# A helical minibinder against nucleoside 2-deoxyribosyltransferase

The target was a nucleoside 2-deoxyribosyltransferase from Micrococcales, or possibly one domain of it.

Target sequence: MRIYISGPLQGSSDLGVARDFYDELAELVTSMGHEAYVPHHSTDPVTAGGLSARTVFATDISALNSADAVIAHIGLPSTGVGAEIALSTASGRRVLGLKRQGEKGSRFAEGLITDAGGMVSEFANTTQLADAIAHWLGMPQTWFGHPSNVTPHTRAVA

Starting binder sequence: SEMAEKIIEFLYEELAEFLGTDPEEVKEYFKQPGKSVFDFMEENDPPSRELGRRGMRAFRRAAEELGRPPTLEEVEEFMEEFS

Backbone model:
């Protein structure tokens, strides 16, 4: 699968720590035999500083729309992550929400994920993080989130 | 933007239905200085899944009203007001 890594970057208090975490997520996804799109590799405002805001949005939107699933860091409030979750769940993409133990995050974002049949996982260490990702990747690739997976009136052809 | 305003308007209606009150009471709550969705959540403790369902309904109703889906930027604008 192609997996979009969604996480706060512009709102992070430590961009280096945030980038390292998203690189770790991408490495875990790749080690499990999947592809990862990491926005800061292509559209990071710091490293891709010659790109207009319009070009950045178009690139990320294209990557999001081409992804089969989304892994989102929801432990820190982020309007960008929340928006990406909302659009992903509306289009029926699988979403895994991740937050570190003790992080409060956005209950709205959690609600969007869980209503869509996605998964929210808490982790305290790298082993738990890897287990959460592997468990989620091992789930059936049916459309998550809407009664349409089981309701004949809405999504009978999937 | 017009889309973000519509999403907010429908969200007030969805939250009012969940709480068993009028949309105007929900609107007046969010007019208070410093009140956000986070404060609303702390005070009312709704189930997260129910909140997500109501949020998704608000997105769909706004898209139907305006005849197109919201853009990522429009959803982010909405989120800035309620996150």
């Amino acid at each position: 699968m192609r997996i979009y890594i969604s996480g706060p970057l512009q709102g992070s208090s430590d961009l280096g720590v945030a980038r390292d975490f998203y690189d770790e997520l991408a490495e875990l996804v790749t080690s499990m035999g999947h592809e990862a799109y990491v926005p800061h590799h292509s559209t990071d405002p710091v490293t891709a500083g010659g790109l207009s805001a319009r070009t950045v949005f178009a690139t990320d939107i294209s990557a999001l729309n081409s992804a089969d699933a989304v892994i989102a860091h929801i432990g820190l409030p982020s309007t960008g992550v929340g928006a990406e979750i909302a659009l992903s769940t509306a289009s029926g993409r699988r979403v895994l929400g991740l937050k570190r133990q003790g992080e409060k995050g956005s209950r709205f974002a959690e609600g969007l994920i869980t209503d869509a049949g996605g998964m929210v996982s808490e982790f305290a260490n790298t082993t738990q993080l890897a287990d959460a990702i592997a468990h989620w990747l091992g789930m059936p690739q049916t459309w998550f989130g809407h009664p349409s997976n089981v309701t004949p009136h809405t999504r009978a052809v999937a | 933007s017009e889309m973000a305003e519509k999403i907010i308007e429908f969200l007030y209606e969805e939250l009012a239905e969940f709480l068993g009150t009028d949309p105007e009471e929900v609107k007046e709550y969010f007019k208070q200085p410093g009140k956000s969705v986070f404060d609303f959540m702390e005070e009312n403790d709704p189930p997260s899944r129910e909140l997500g369902r109501r949020g998704m309904r608000a997105f769909r109703r706004a898209a139907e009203e305006l005849g197109r889906p919201p853009t990522l930027e429009e959803v982010e604008e909405f989120m800035e007001e309620f996150s």

The site was almost entirely helical. It included the target's nonpolar F57, I61, L64, A83, A86, L87, F108 and L112, together with its polar or charged T79, S106, R107, E110, T114 and D115.

All structures and binding effects described here were computed, and none was measured. Each variant of the 83-residue binder was made from, and compared with, the working design, meaning the best one up to that point. Residues belong to the binder unless assigned to the target.

## Helices 4 and 5 and their connecting loop

Design 1 placed P70R in the loop before helix 5. The starting binder could not be positioned reliably on the target, so P70 had no assignable contacts. The predicted effect on binding was a reduction. The variant also lacked a dependable pose, leaving no contacts to explain the result, and proline was retained.

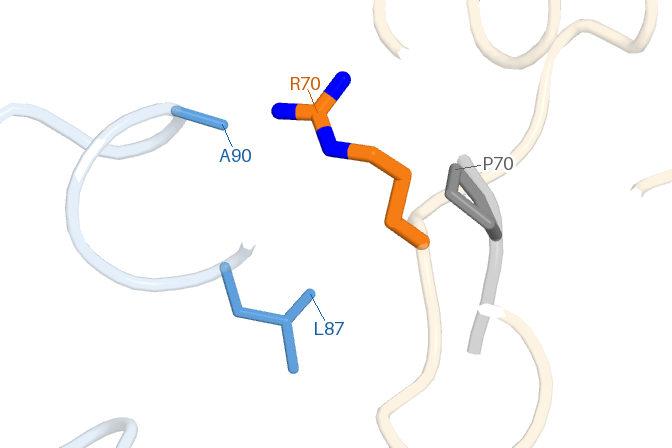
P70R is shown with target L87 and A90; in all close-ups the old side chain is gray, the new one orange and the target's residues blue. Throughout, dashed lines are the polar contacts of just the one model drawn; the text goes by what most predictions agree on, which may be fewer bonds.

Design 2 combined M56E in helix 4 with E76L in helix 5, neither original residue having known partners. The computed consequence for complex formation was a loss. Placement remained uncertain, the two effects could not be separated, and both substitutions were dropped.

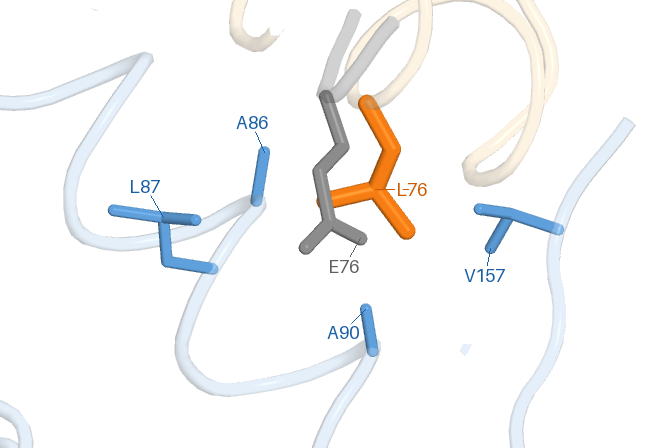
E76L is shown with target A86, L87 and A90.

Design 3 made R60L and E80T in the same two helices, again with no established contacts to start from. The predicted advantage lay with the working design, which was kept. No trustworthy interface emerged to suggest why.

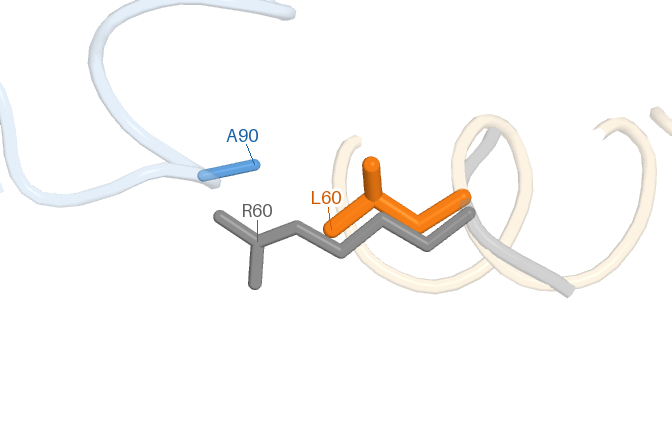
R60L is shown with target A90.

## Helix 3 and the target loop

Design 4 introduced F38D in helix 3, where the phenylalanine's contacts were likewise undefined. Modelled binding was stronger, and this became the working design. The binder now had a credible pose, with D38 grazing target G105, S106 and R107. A small, negatively charged side chain probably suited this polar stretch and its arginine better than an aromatic ring did.

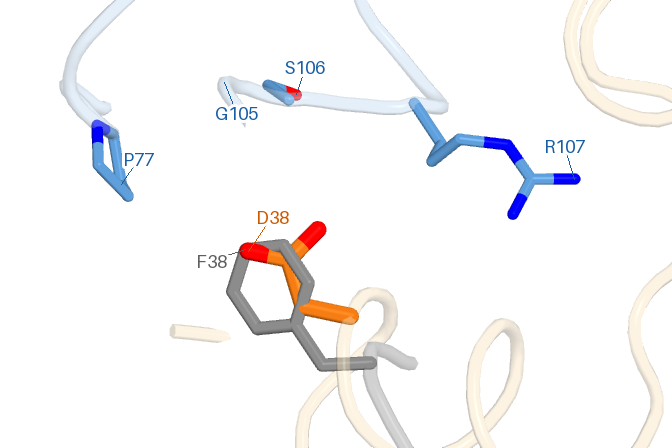
F38D is shown with target G105, S106 and R107.

## The surface around target A86 and F108

Design 5 made F59I in helix 4, where the phenylalanine had rested against target A86. The predicted effect on binding was an improvement, and the substitution was carried forward. I59 only brushed that alanine, but M56 now packed against target A86 and L112, and M79 against target A83, while L72 lost its contact with target I61. Removing the ring may have let the two methionines settle onto the nonpolar surface.

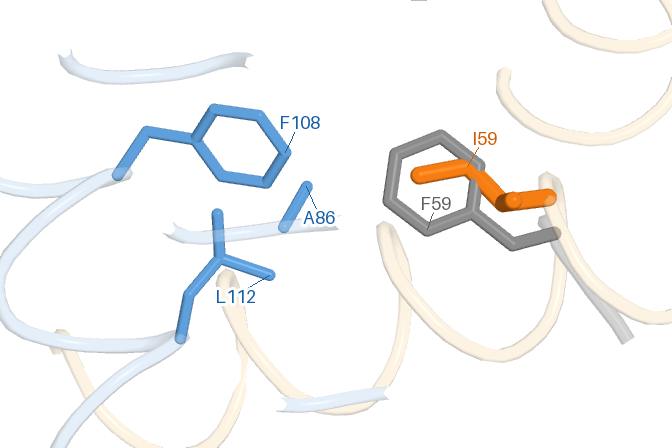
F59I is shown with target A86, F108 and L112.

Design 6 paired L11F in helix 1 with L51A in helix 4. L11 had made no consistent target contact, whereas L51 had lain against target F108. The computed result for complex formation was a gain, and both substitutions were kept.

The binder shifted, and F11, A51 and V37 all met target F108. D38 gained a hydrogen bond to target S106, and E42 a salt bridge to target K104. In exchange, R49 and V75 lost their packing against target D115 and L87, respectively, and E76 its hydrogen bond to target T79. Enlarging one side chain while shrinking another plausibly made a better pocket for the target's ring, although neither substitution was tested alone.

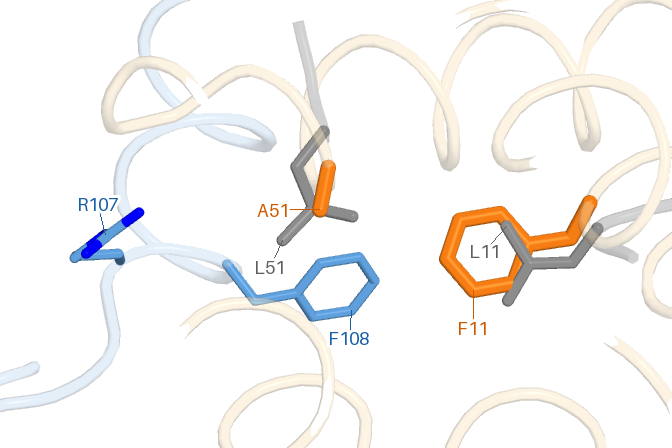
L51A and L11F are shown with target R107 and F108.

Design 7 added a methyl group to helix 4 through G52A. The glycine had lightly touched target F108, G111 and L112. The prediction favored the working design by a wide margin, and the variant, which had no reliable pose, was discarded. Alanine usually stabilizes a helix better than glycine, so the likelier problem was lack of room where the two proteins approached closely.

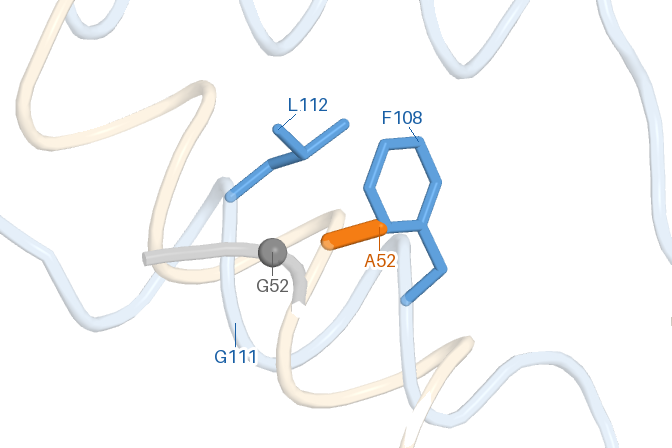
G52A is shown with target F108, G111 and L112.

Design 8 combined V37I in helix 3 with P46D in the following loop. V37 had packed against target F108, and the backbone of P46 had formed a hydrogen bond with target R107. Predicted binding was stronger, and both substitutions entered the working design.

The new residues preserved those interactions, while R53 gained a hydrogen bond to target T114 and R49 stopped packing against it. Isoleucine may have filled the space beside the ring more completely, and aspartate may have complemented the arginine's charge, but their contributions could not be told apart.

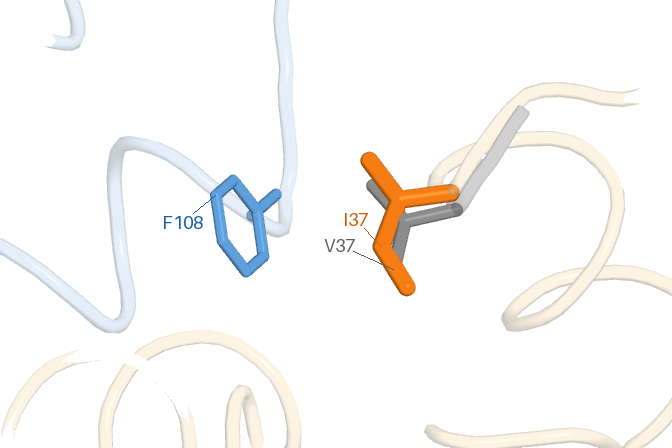
V37I is shown with target F108.

Design 9 removed a methyl group through A51G, at a residue that by now only skimmed target F108. The effect on modelled binding was a large reduction, so alanine stayed. The variant could not be placed with confidence. So light a contact hardly explained the loss; glycine may also have loosened helix 4 or left a cavity within the binder.

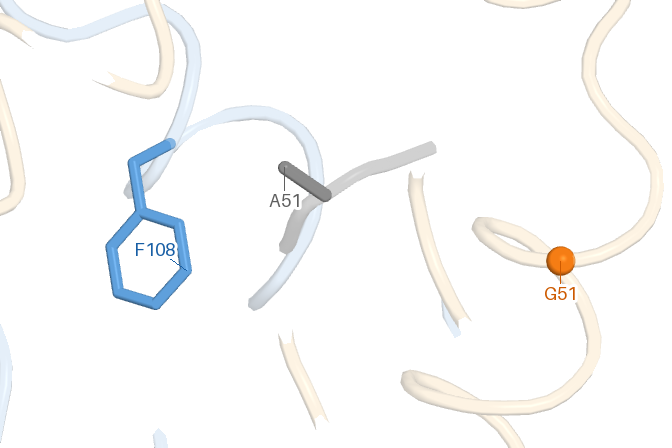
A51G is shown with target F108.

Design 10 made M41L in helix 3, where methionine had lain against target R107 and F108. The computation showed no appreciable difference in complex formation, and M41 was retained. Leucine reached the same two residues, suggesting that either medium-sized nonpolar side chain could serve.

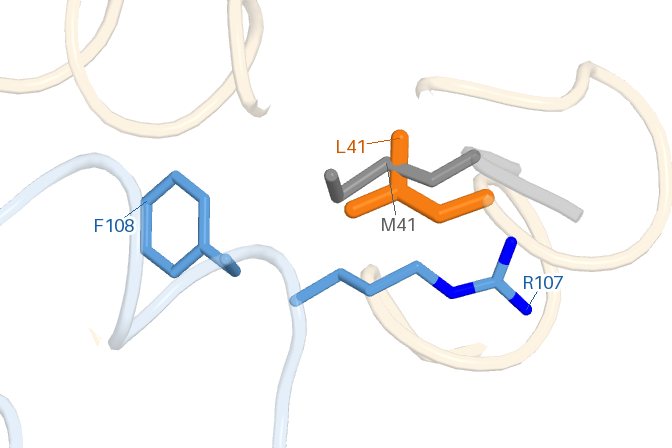
M41L is shown with target R107 and F108.

## The faces of helices 4 and 5 and their neighbors

Design 11 placed E73R and E76Q in helix 5. E73 had no persistent target partner, while E76 had packed against target A83. The predicted advantage went heavily to the working design, which stood, and no dependable pose remained. Removing two negative charges and adding a positive one may have upset the local electrostatics, but the contacts offered no clear explanation.

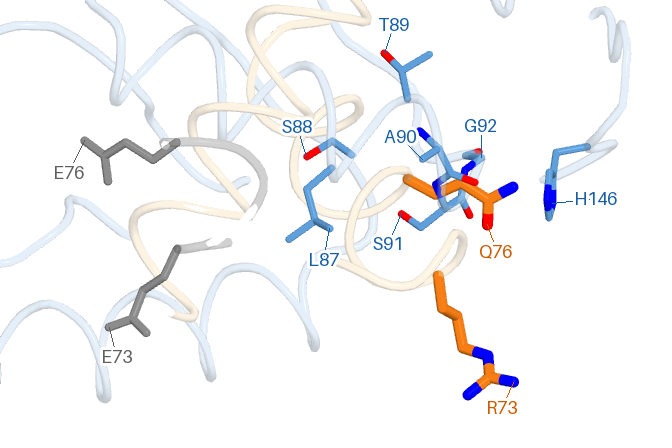
E76Q and E73R are shown with target L87, S88, T89 and A90.

Design 12 joined M41Q to G52W. M41 had rested on target R107 and F108, and G52 had just reached target F108, G111 and L112. Computed binding was far weaker, and the pair was rejected. The complex was no longer well defined. If alanine had been too large at position 52, tryptophan presumably was too, although the polar glutamine could also have contributed.

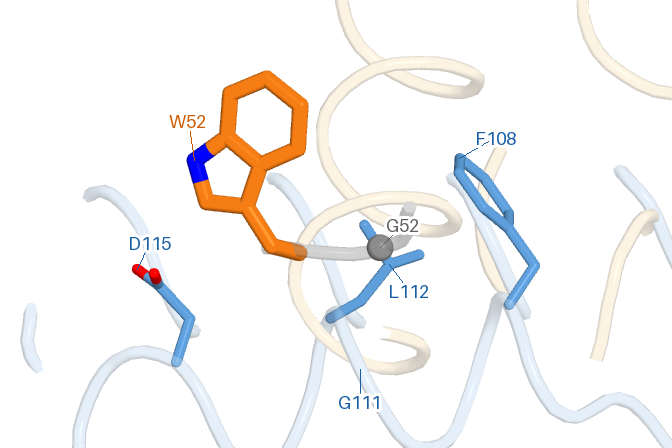
G52W is shown with target F108, G111, L112 and D115.

Design 13 combined M56N with E76I. M56 had spread across target A86, T89, A90, L112 and D115, and E76 had met target A83. The predicted effect was a steep reduction in binding, and neither substitution was kept. New contacts could not be assigned. A short, polar asparagine was probably a poor replacement for methionine on this largely nonpolar patch, though E76I may have shared responsibility.

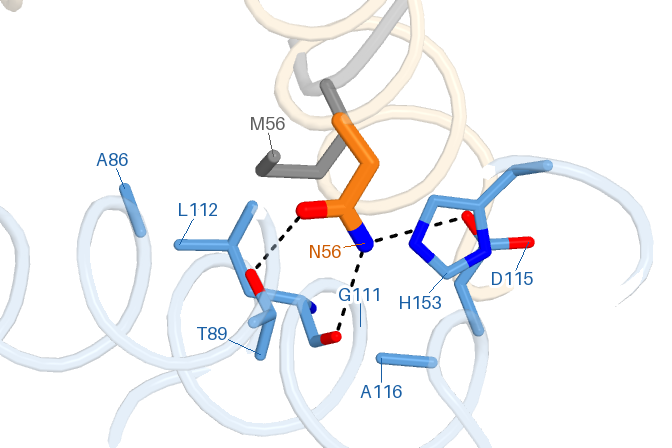
M56N is shown with target A86, T89, L112 and D115.

Design 14 made D46Q and M79Q. The D46 backbone had hydrogen-bonded to target R107, while M79 in helix 5 had nestled among target T79, A83, F108 and L112. The computed consequence for complex formation was a large loss, and the variant, lacking a credible pose, was set aside. Burying an amide among mostly nonpolar residues was a plausible cost, as was losing a negative charge near the target's arginine.

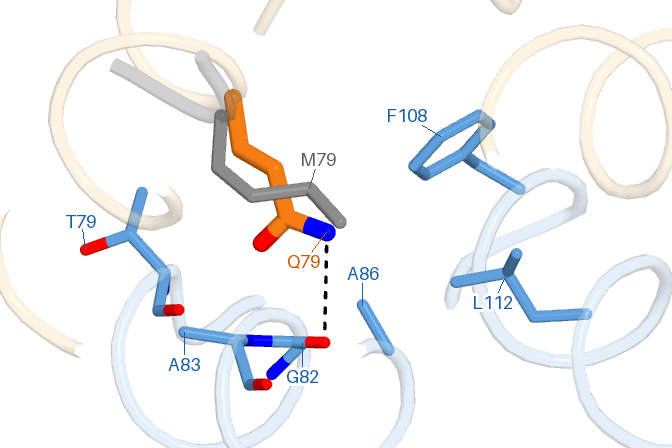
M79Q is shown with target T79, A83, F108 and L112.

Design 15 used M56E and M79F to replace both methionines that had packed around target A83, A86 and L112. The modelled comparison strongly favored the working design, which was retained. The variant's position was unresolved. Glutamate would probably have buried a charge, and a rigid ring might not have fitted where flexible methionine did, but neither effect was isolated.

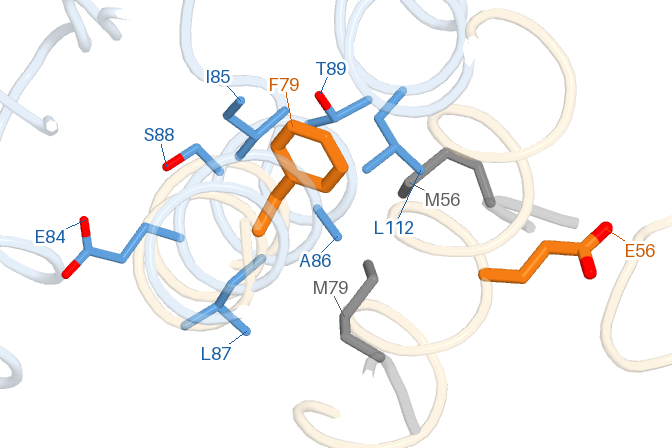
M79F and M56E are shown with target A86, L87, T89 and L112.

Design 16 introduced two aromatic residues, A51F and E73W. A51 had made glancing contact with target F108, and E73 had no regular contact. Predicted binding was much weaker, and both were dropped. No convincing pose was found. Crowding at position 51 would agree with the earlier gain when leucine gave way to alanine, although both comparisons involved a second substitution.

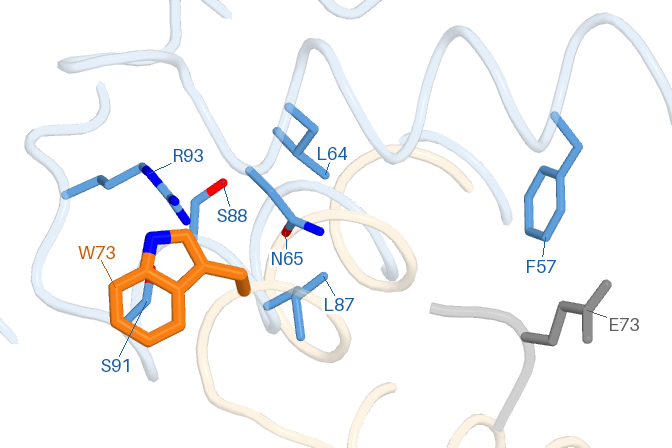
E73W is shown with target F57, L64, L87 and S88.

Design 17 made R53K in helix 4, where arginine had hydrogen-bonded to target T114 and leaned against target D115. The effect on predicted binding was a large reduction, so arginine stayed. The lysine variant could not be reliably positioned. Because the charge was unchanged, arginine's longer reach and flat, hydrogen-bonding guanidinium group probably mattered.

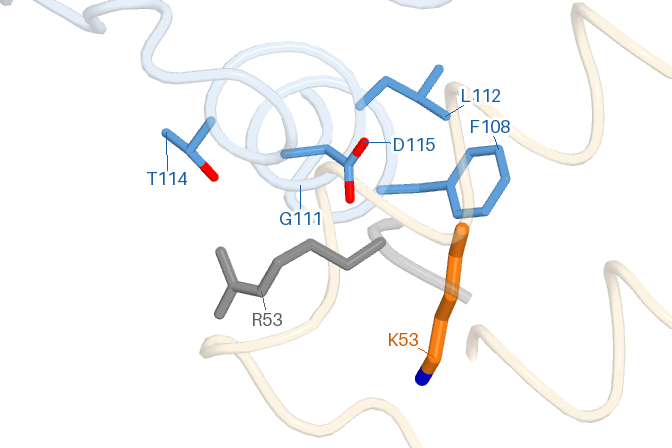
R53K is shown with target G111, T114 and D115.

## What the target wants from a binder

Design 8 was the best overall, carrying L11F, V37I, F38D, P46D, L51A and F59I. Its interface was modelled with confidence, and its predicted binding was far better than that of the starting design.

Final binder sequence: SEMAEKIIEFFYEELAEFLGTDPEEVKEYFKQPGKSIDDFMEENDDPSREAGRRGMRAIRRAAEELGRPPTLEEVEEFMEEFS

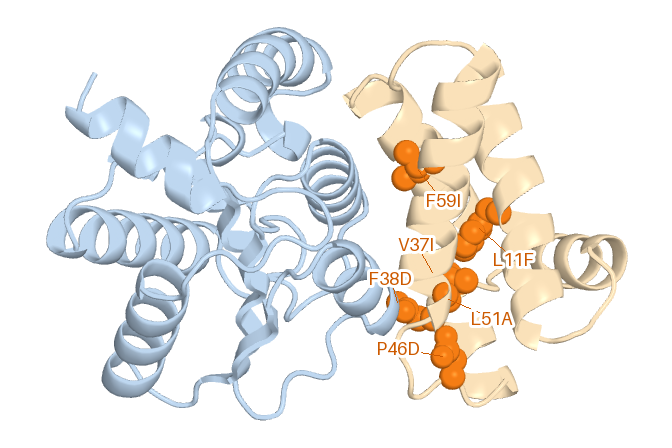
The whole final complex is shown with the target pale blue, the binder pale orange and the side chains that differ from the start as orange spheres.

The predictions favored a broad nonpolar center. F11, I37 and M41 gathered around target F108, with leucine about as good as methionine at position 41. M56 and M79 covered the surface around target A83, A86 and L112, and isoleucine was preferred to phenylalanine at position 59. V75, E76 and E80 added packing along helix 5, and L72 sat among target F57, I61, L64 and L87, although positions 72 and 75 were never varied.

Around this center, the favored design supplied polar partners: a backbone hydrogen bond from D46 to target R107, a hydrogen bond from R53 to target T114, and salt bridges from R49 and R60 to target E110 and D115, respectively. Aspartate was preferred to phenylalanine at position 38, even though it was not among the main final contacts.

The clearest things to avoid, according to the predictions, were a side chain at G52, glycine in place of A51 and lysine in place of R53. Arginine at P70 was also disfavored in the starting binder. Paired substitutions argued, less decisively, against polar residues at 56 and 79, aromatic rings at 51 and 79, and replacing the glutamates at 73 and 76.